Mutating a nanobody against a CBS domain protein

The target is a CBS domain-containing protein from Halobacteriales, possibly one domain of it: MSEQTVADAMTTPVLTLDEETPIEEAAAAMVDRRIESVLVIDEACRPQGIFTSTDALRVVADAPEEATVAAYMTEDVVTVEADESLTAVAPMMVEEDLGHLPVTGPDGQVTGMLSRTDLTGHLPDVDATPPTPHTD

The starting binder is a nanobody (VHH): QVQLQESGGGLVQPGGSLRLSCAASGSTSTIRGMGWYRQVPGKERELVATIYGNGDLNFADSARGRFTISRGNAKNTVYLQMNNLKPEDTAVYYCWSLYRGYWLEQTWGQGTQVTVSS

The two are predicted to dock like this:
Amino acid sequence: MSEQTVADAMTTPVLTLDEETPIEEAAAAMVDRRIESVLVIDEACRPQGIFTSTDALRVVADAPEEATVAAYMTEDVVTVEADESLTAVAPMMVEEDLGHLPVTGPDGQVTGMLSRTDLTGHLPDVDATPPTPHTD
Amino acid sequence: QVQLQESGGGLVQPGGSLRLSCAASGSTSTIRGMGWYRQVPGKERELVATIYGNGDLNFADSARGRFTISRGNAKNTVYLQMNNLKPEDTAVYYCWSLYRGYWLEQTWGQGTQVTVSS
């Protein structure tokens, strides 16, 4: 019944940066594409971090002479596997306040990105939260 | 843009061997990984084996020990050597590639049928 997988709902292709990408280049790409976060990958396309608008603000505050995305990115990257059930993933995205999750294939490499918008388009029941708190 | 073309599928008896080939064309310098997935009708595609530019290999448990994956010297061709084939290896085998220009994308070949039957 709830047999849709992350692969069915995920978005491809995925904008990525290499760990050695200069901060200025990363920020320019984000501004040009009007995005607030970008996935950072290693040479084998495994997720290493996420560089965000908040990270870019920290760069401005620190004013480094030169730095790469690896120096400022958020390294606590939560991912999901492409074959996982959407109904299993949706509570985690809500509970952990995650707007986007990198999706990995069976070998740990990035294959897509899952957003909350992707969830609502595929699993409307998942977003059905009572409009008012229940009273006892 | 990367395009993939498979060859080498066919009918083989149990215990036999086949070698699949996949040639990539287009922006082949952007390829980060290549490999093979397979699909039995009514089931999802499943990984068989992958190889990455840094030399990393990955194999499904069902393939480990029986299959090998390698790249050609030009690095835009991947081979799957399948030995000791079993009826449960019957599937459409798809070449797969992960490549990156500005965007990380995967792409698939059109598939080649492998049938293991007496």

The site on the target consists mostly of loops: Pro13 to Asp18, Glu43 to Arg46, and Pro106, Asp107, Gln109 and Val110. Strands contribute Ile41 and Thr111, and helices contribute Glu25 and Arg33. Residues are numbered sequentially along each chain, not by an antibody scheme.

All structures and binding effects here are computed, and none has been measured in a laboratory. Each design mutates the parent, meaning the best nanobody so far, and is compared with it.

Design 1. Q: The binder's Arg32, in CDR1, forms a salt bridge with target Asp18 and rests against Cys45. Would Arg32Val be a stronger or a weaker candidate for binding? A: Weaker, the prediction suggests, so the parent stays. The variant cannot be placed reliably on the target. Valine is short and uncharged, so losing the pairing with Asp18 is the likely cause.

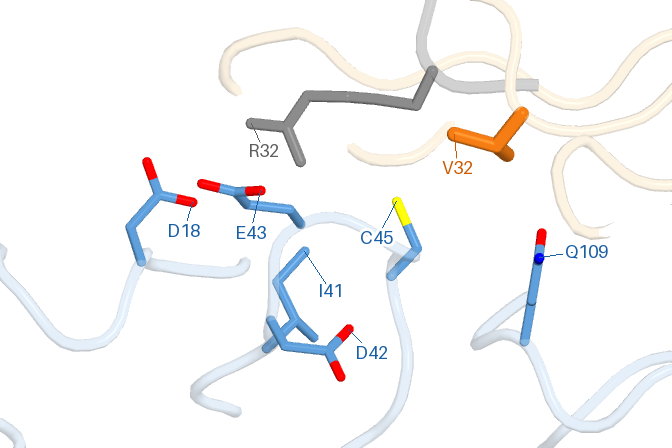
Arg32Val near target Asp18 and Cys45, with the old side chain gray, the new one orange and target residues blue. The close-ups each come from a single predicted structure, whose polar contacts are dashed; the text counts only contacts that most of the models share.

Design 2. Q: The binder's Asp56, in CDR2, makes a salt bridge with target Arg46. What is the predicted effect of Asp56Glu on binding? A: Positive, and this design becomes the parent. The salt bridge persists, and binder Trp96 gains contact with target Gln109. Glutamate carries the same charge one carbon farther out, which may let it meet Arg46 more comfortably.

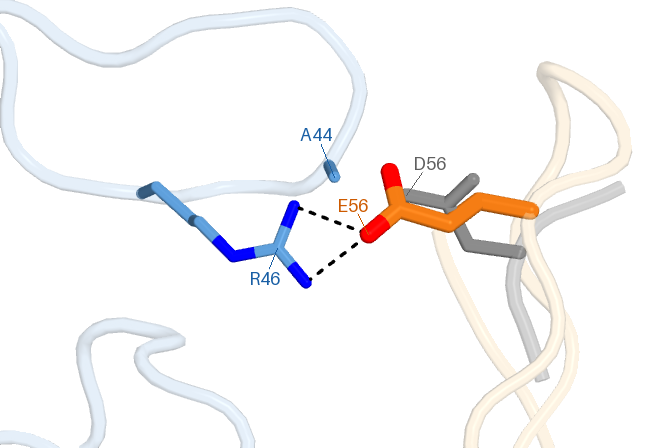
Asp56Glu with target Ala44 and Arg46.

Design 3. Q: The binder's Tyr102, in CDR3, only grazes target Val14, Leu15, Thr16 and Arg33. In which direction does Tyr102Leu push predicted binding? A: Downward, and the mutation is dropped. Leucine settles against target Leu15, so the contacts do not explain the decline. Its branched shape may suit this loop poorly.

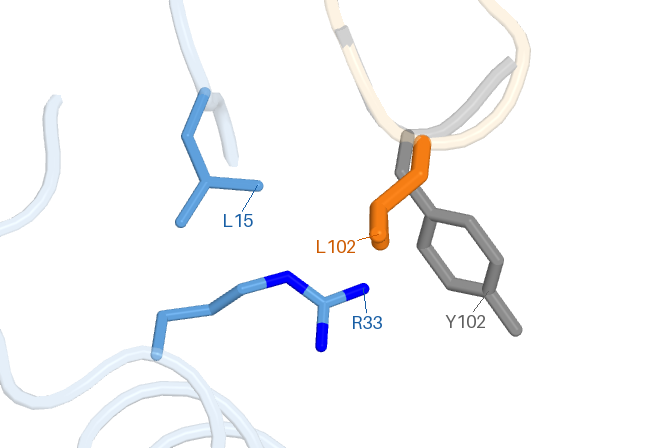
Tyr102Leu with target Leu15 and Arg33.

Design 4. Q: The binder's Leu104, in CDR3, shares a backbone hydrogen bond with target Val14 and nestles among Thr16, Cys45 and Val110. Does Leu104Asn reduce affinity? A: Yes, predicted affinity falls sharply, so leucine stays. No dependable binding arrangement emerges. Asparagine is close to leucine in size but polar, and its amide is probably costly to bury in this largely hydrophobic patch.

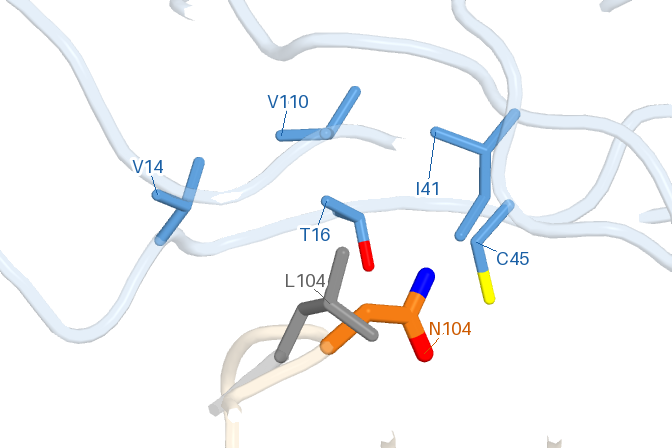
Leu104Asn, laid onto the parent's pose, with target Val14, Thr16, Ile41, Cys45 and Val110.

Design 5. Q: The binder's Tyr52, in CDR2, lies against target Ala44 and Asp107 and hydrogen-bonds to the latter. Does Tyr52Asp undermine what the parent does well? A: Yes, severely in the prediction, and it is discarded. The model is unsure how this variant would sit. The mutation removes a broad ring and puts a negative charge near target Asp107, so lost packing and repulsion may both contribute.

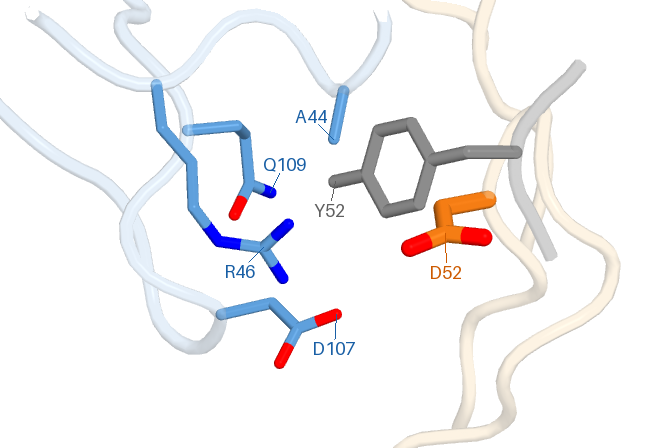
Tyr52Asp with target Ala44, Arg46, Asp107 and Gln109.

Design 6. Q: The binder's Asn58, in CDR2, also leans on target Asp107. Would Asn58Gly make a stronger or a weaker candidate? A: Weaker, as modelled, so asparagine is retained. Glycine hardly reaches Asp107. Having no side chain, it probably leaves a gap and may also loosen the binder's backbone.

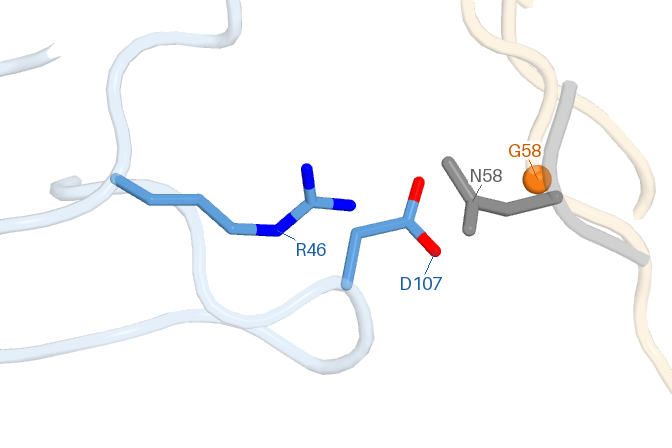
Asn58Gly with target Arg46 and Asp107.

Design 7. Q: The binder's Glu56 holds the salt bridge to target Arg46. What effect is Glu56His expected to have on binding? A: Strongly negative, and the parent is unchanged. The prediction yields no trustworthy placement. Histidine lacks the negative charge that aspartate and glutamate share, which suggests that charge is central to this position's role.

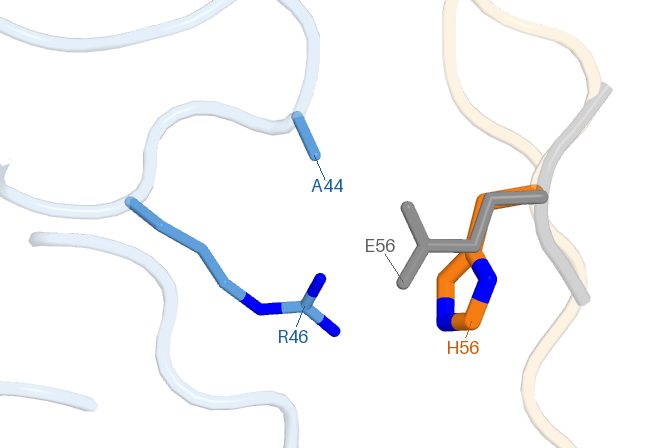
Glu56His with target Ala44 and Arg46.

Design 8. Q: The binder's Leu104 sits among target Thr16, Cys45 and Val110, its backbone bonded to Val14. Which way does Leu104Tyr move predicted binding? A: Far downward, so it is set aside. The variant's position on the target is uncertain. Tyrosine offers plenty of hydrophobic surface, but its long, rigid side chain is probably too bulky. Taken with asparagine, it suggests that both shape and polarity matter here.

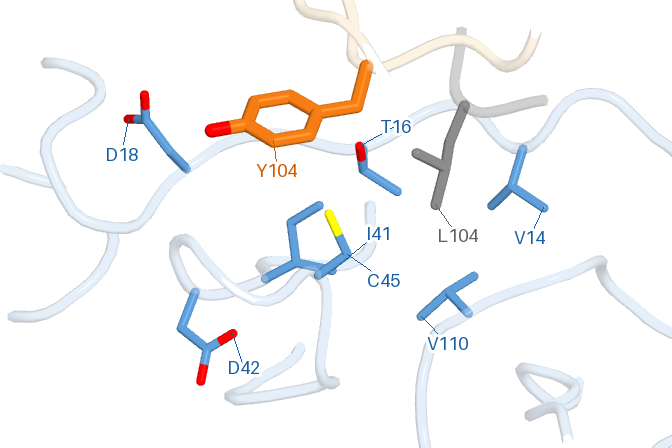
Leu104Tyr with target Val14, Thr16, Ile41, Cys45 and Val110.

Design 9. Q: The binder's Gly101, in CDR3, has no lasting contact with the target. Does Gly101Asp reduce affinity? A: No, predicted affinity rises greatly, making this the new parent. Asp101 makes no consistent contact either. Its neighbor Tyr102, however, gains backbone hydrogen bonds with target Thr16, including one from main chain to main chain, and a hydrogen bond to target Glu25. Replacing flexible glycine may steady the loop in a shape that presents Tyr102 well.

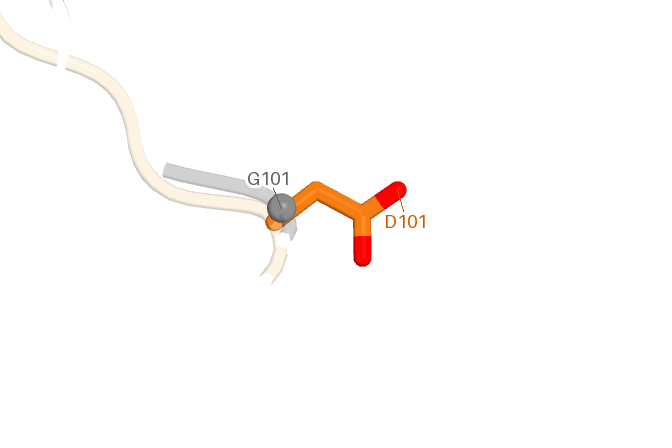
Gly101Asp, with no target residue close enough to be drawn.

Design 10. Q: The binder's Arg100, in CDR3, hydrogen-bonds to the side chain and backbone of target Thr16, lies along Thr16 and Leu17, and forms a salt bridge with Asp18. Does Arg100Leu undermine the parent's hold? A: Yes, predicted binding drops steeply, and the mutation is not kept. Leucine touches only Thr16. Binder Tyr102 loses a hydrogen bond to Thr16, although binder Leu104 gains contact with target Ile41. The cost could come from the lost polar contacts or from a branched hydrophobic group disturbing the loop; this comparison cannot separate the two.

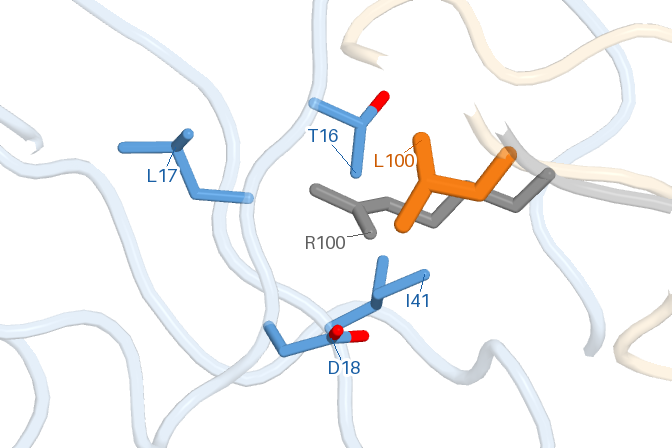
Arg100Leu with target Thr16, Leu17, Asp18 and Ile41.

Design 11. Q: The binder's Asn54, in CDR2, rests against target Glu43. Would Asn54Thr be a stronger or a weaker candidate? A: Neither; it is predicted to be about equivalent, and the parent stays. Threonine keeps the Glu43 contact. Both side chains are small and polar, which may be all this contact requires.

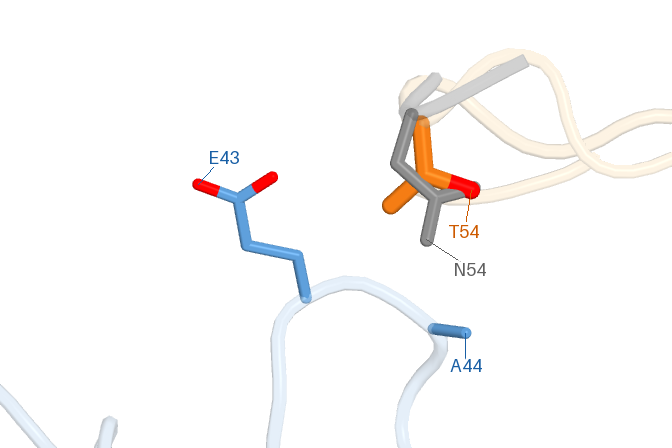
Asn54Thr with target Glu43 and Ala44.

Design 12. Q: The binder's Leu98, in CDR3, fits against target Cys45 and Gln109. What is the computed effect of Leu98Ile on binding? A: Positive, so it is carried forward. Isoleucine keeps both contacts, and binder Leu104 now also meets target Ile41. Isoleucine branches closer to the backbone, which may brace CDR3 or improve the fit of neighboring side chains.

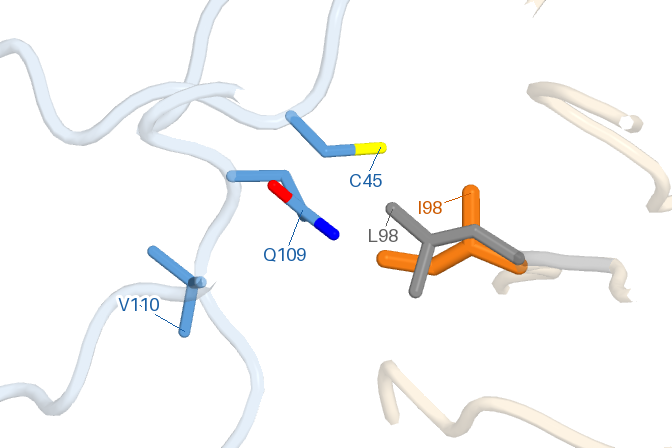
Leu98Ile with target Cys45, Gln109 and Val110.

Design 13. Q: The binder's Tyr102 now hydrogen-bonds to target Thr16 through its backbone, and to Glu25 as well. In which direction does Tyr102Met push predicted binding? A: Nowhere much, and tyrosine stays. Methionine loses the Glu25 bond but keeps the backbone bonds and lies against target Leu15. The backbone may therefore matter most, with the new packing offsetting the loss. Leucine was tried before Asp101 arrived, so the two replacements are not directly comparable.

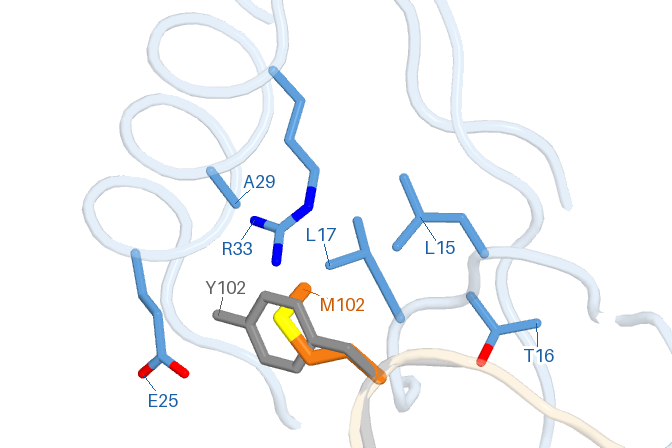
Tyr102Met with target Leu15, Thr16, Leu17, Glu25 and Arg33.

Design 14. Q: The binder's Leu104 now contacts target Thr16, Ile41, Cys45 and Val110, besides its backbone bond to Val14. Does Leu104Gln reduce affinity? A: Yes, predicted affinity decreases, and leucine remains. Glutamine keeps the Val14 bond and adds hydrogen bonds to Thr16 and the Val110 backbone, but gives up packing with Ile41 and Val110. Binder Thr50 loses packing against target Asp107, and binder Tyr102 loses a bond to Thr16. The new hydrogen bonds apparently cannot repay the lost hydrophobic fit.

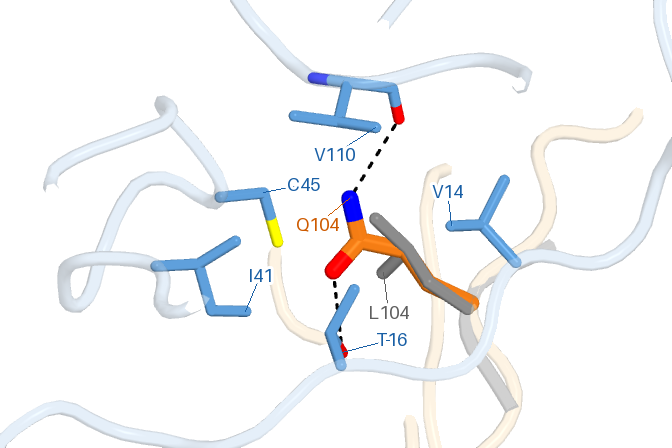
Leu104Gln with target Val14, Thr16, Ile41, Cys45 and Val110.

Design 15. Q: The binder's Gly53, in CDR2, has no consistent target contact. Its Arg100 engages target Thr16, Leu17 and Asp18, and its Gln106, in CDR3, rests on target Thr111. Does Gly53Arg/Arg100Gly/Gln106Glu undermine what the parent does well? A: No, it is predicted to build on it, and all three mutations pass into the new parent. Neither Arg53 nor Gly100 keeps up any target contact, while Glu106 stays on Thr111 and hydrogen-bonds to it and to target Gln109. Binder Tyr37 loses its bond to Gln109, and binder Leu104 loses contact with target Val110. The Glu106 bonds may help, but no single mutation can be credited. Arg100 is dispensable in this combination, hinting that leucine's own shape or chemistry contributed to the earlier decline.

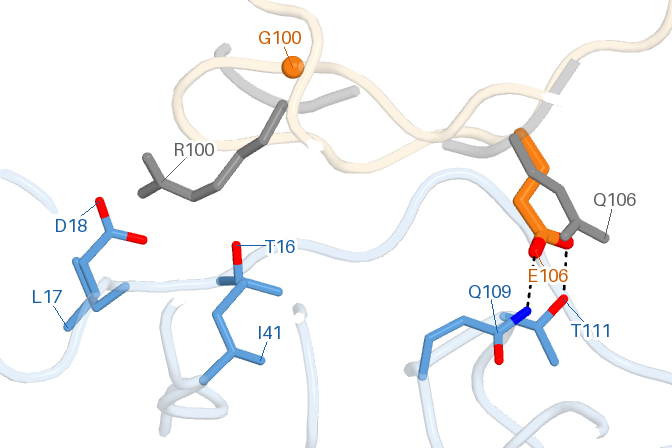
Arg100Gly/Gln106Glu with target Thr16, Leu17, Asp18, Ile41, Gln109 and Thr111.

Design 16. Q: The binder's Trp96, at the base of CDR3, presses against target Gln109. Would Trp96Met be a stronger or a weaker candidate? A: Weaker, by prediction, so tryptophan stays. Methionine only brushes Gln109. Binder Tyr37 regains its bond to that residue, but binder Glu106 loses its own, and binder Ile98 loses contact with target Cys45. The broad indole ring probably supports these neighbors as well as meeting the target.

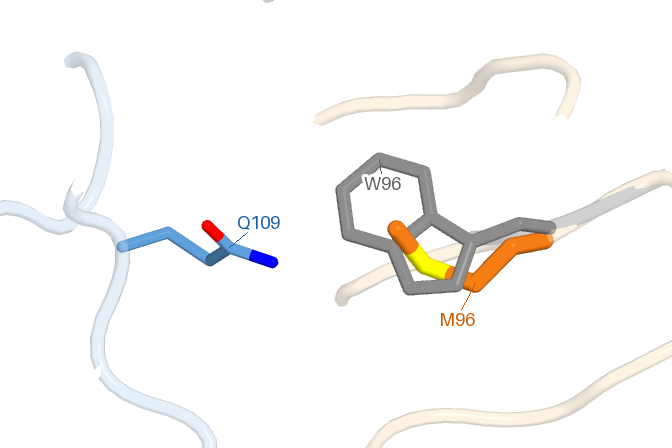
Trp96Met with target Gln109.

Design 17. Q: The binder's Ile98 sits against target Cys45 and Gln109. What is the predicted effect on binding of the reversion Ile98Leu? A: Negative, and isoleucine is kept. Leucine touches the same residues, and binder Tyr37 and Asn58 gain hydrogen bonds to target Gln109 and Arg46, respectively. Binder Glu106, however, loses its bonds to Gln109 and Thr111. Isoleucine is favored in two different parents, perhaps because it positions the rest of CDR3 better.

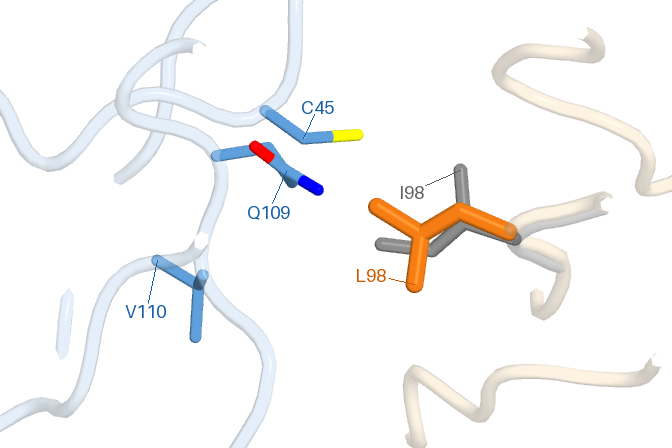
Ile98Leu with target Cys45, Gln109 and Val110.

The best overall is design 15, which carries Gly53Arg/Asp56Glu/Leu98Ile/Arg100Gly/Gly101Asp/Gln106Glu. It is predicted to bind far better than the starting nanobody, through a confidently modelled interface.

Its sequence is: QVQLQESGGGLVQPGGSLRLSCAASGSTSTIRGMGWYRQVPGKERELVATIYRNGELNFADSARGRFTISRGNAKNTVYLQMNNLKPEDTAVYYCWSIYGDYWLEETWGQGTQVTVSS

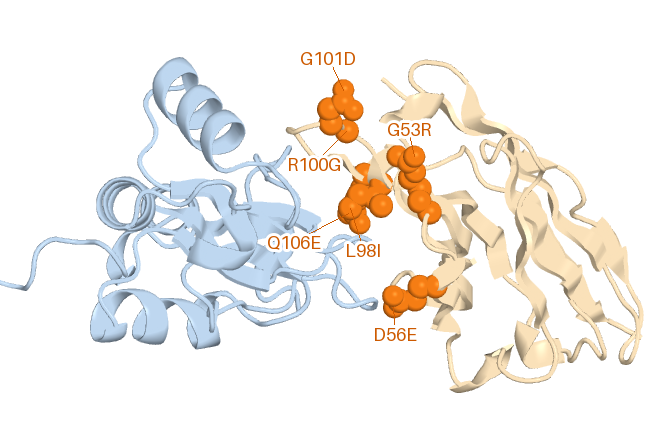
The whole final complex, with the target pale blue, the binder pale orange and the side chains that differ from the start as orange spheres.

What does this target want from a binder? The predictions favor a CDR3 whose backbone pairs with target Val14 and Thr16 through binder positions 104 and 102. They prefer leucine at 104, against target Ile41 and Cys45, with isoleucine at 98 and tryptophan at 96 beside target Gln109. Aspartate is favored over glycine at 101, probably for loop shape, and either tyrosine or methionine then serves at 102. Binder Trp103 covers target Pro13 to Leu15 and binder Glu106 bonds to target Gln109 and Thr111, though neither is tested alone.

Outside CDR3, the predictions favor complementary charges: arginine at binder position 32 for target Asp18, and an acid at 56, preferably glutamate, for target Arg46. Binder Tyr52 and Asn58 suit target Asp107, while position 54 accepts asparagine or threonine.

They argue against polar or oversized side chains at binder position 104, aspartate at 52, removing the charge at 32 or 56, and smaller side chains at 58 or 96. Leucine is disfavored at 100, where glycine is accepted alongside two other mutations, and at 102, at least while 101 is glycine.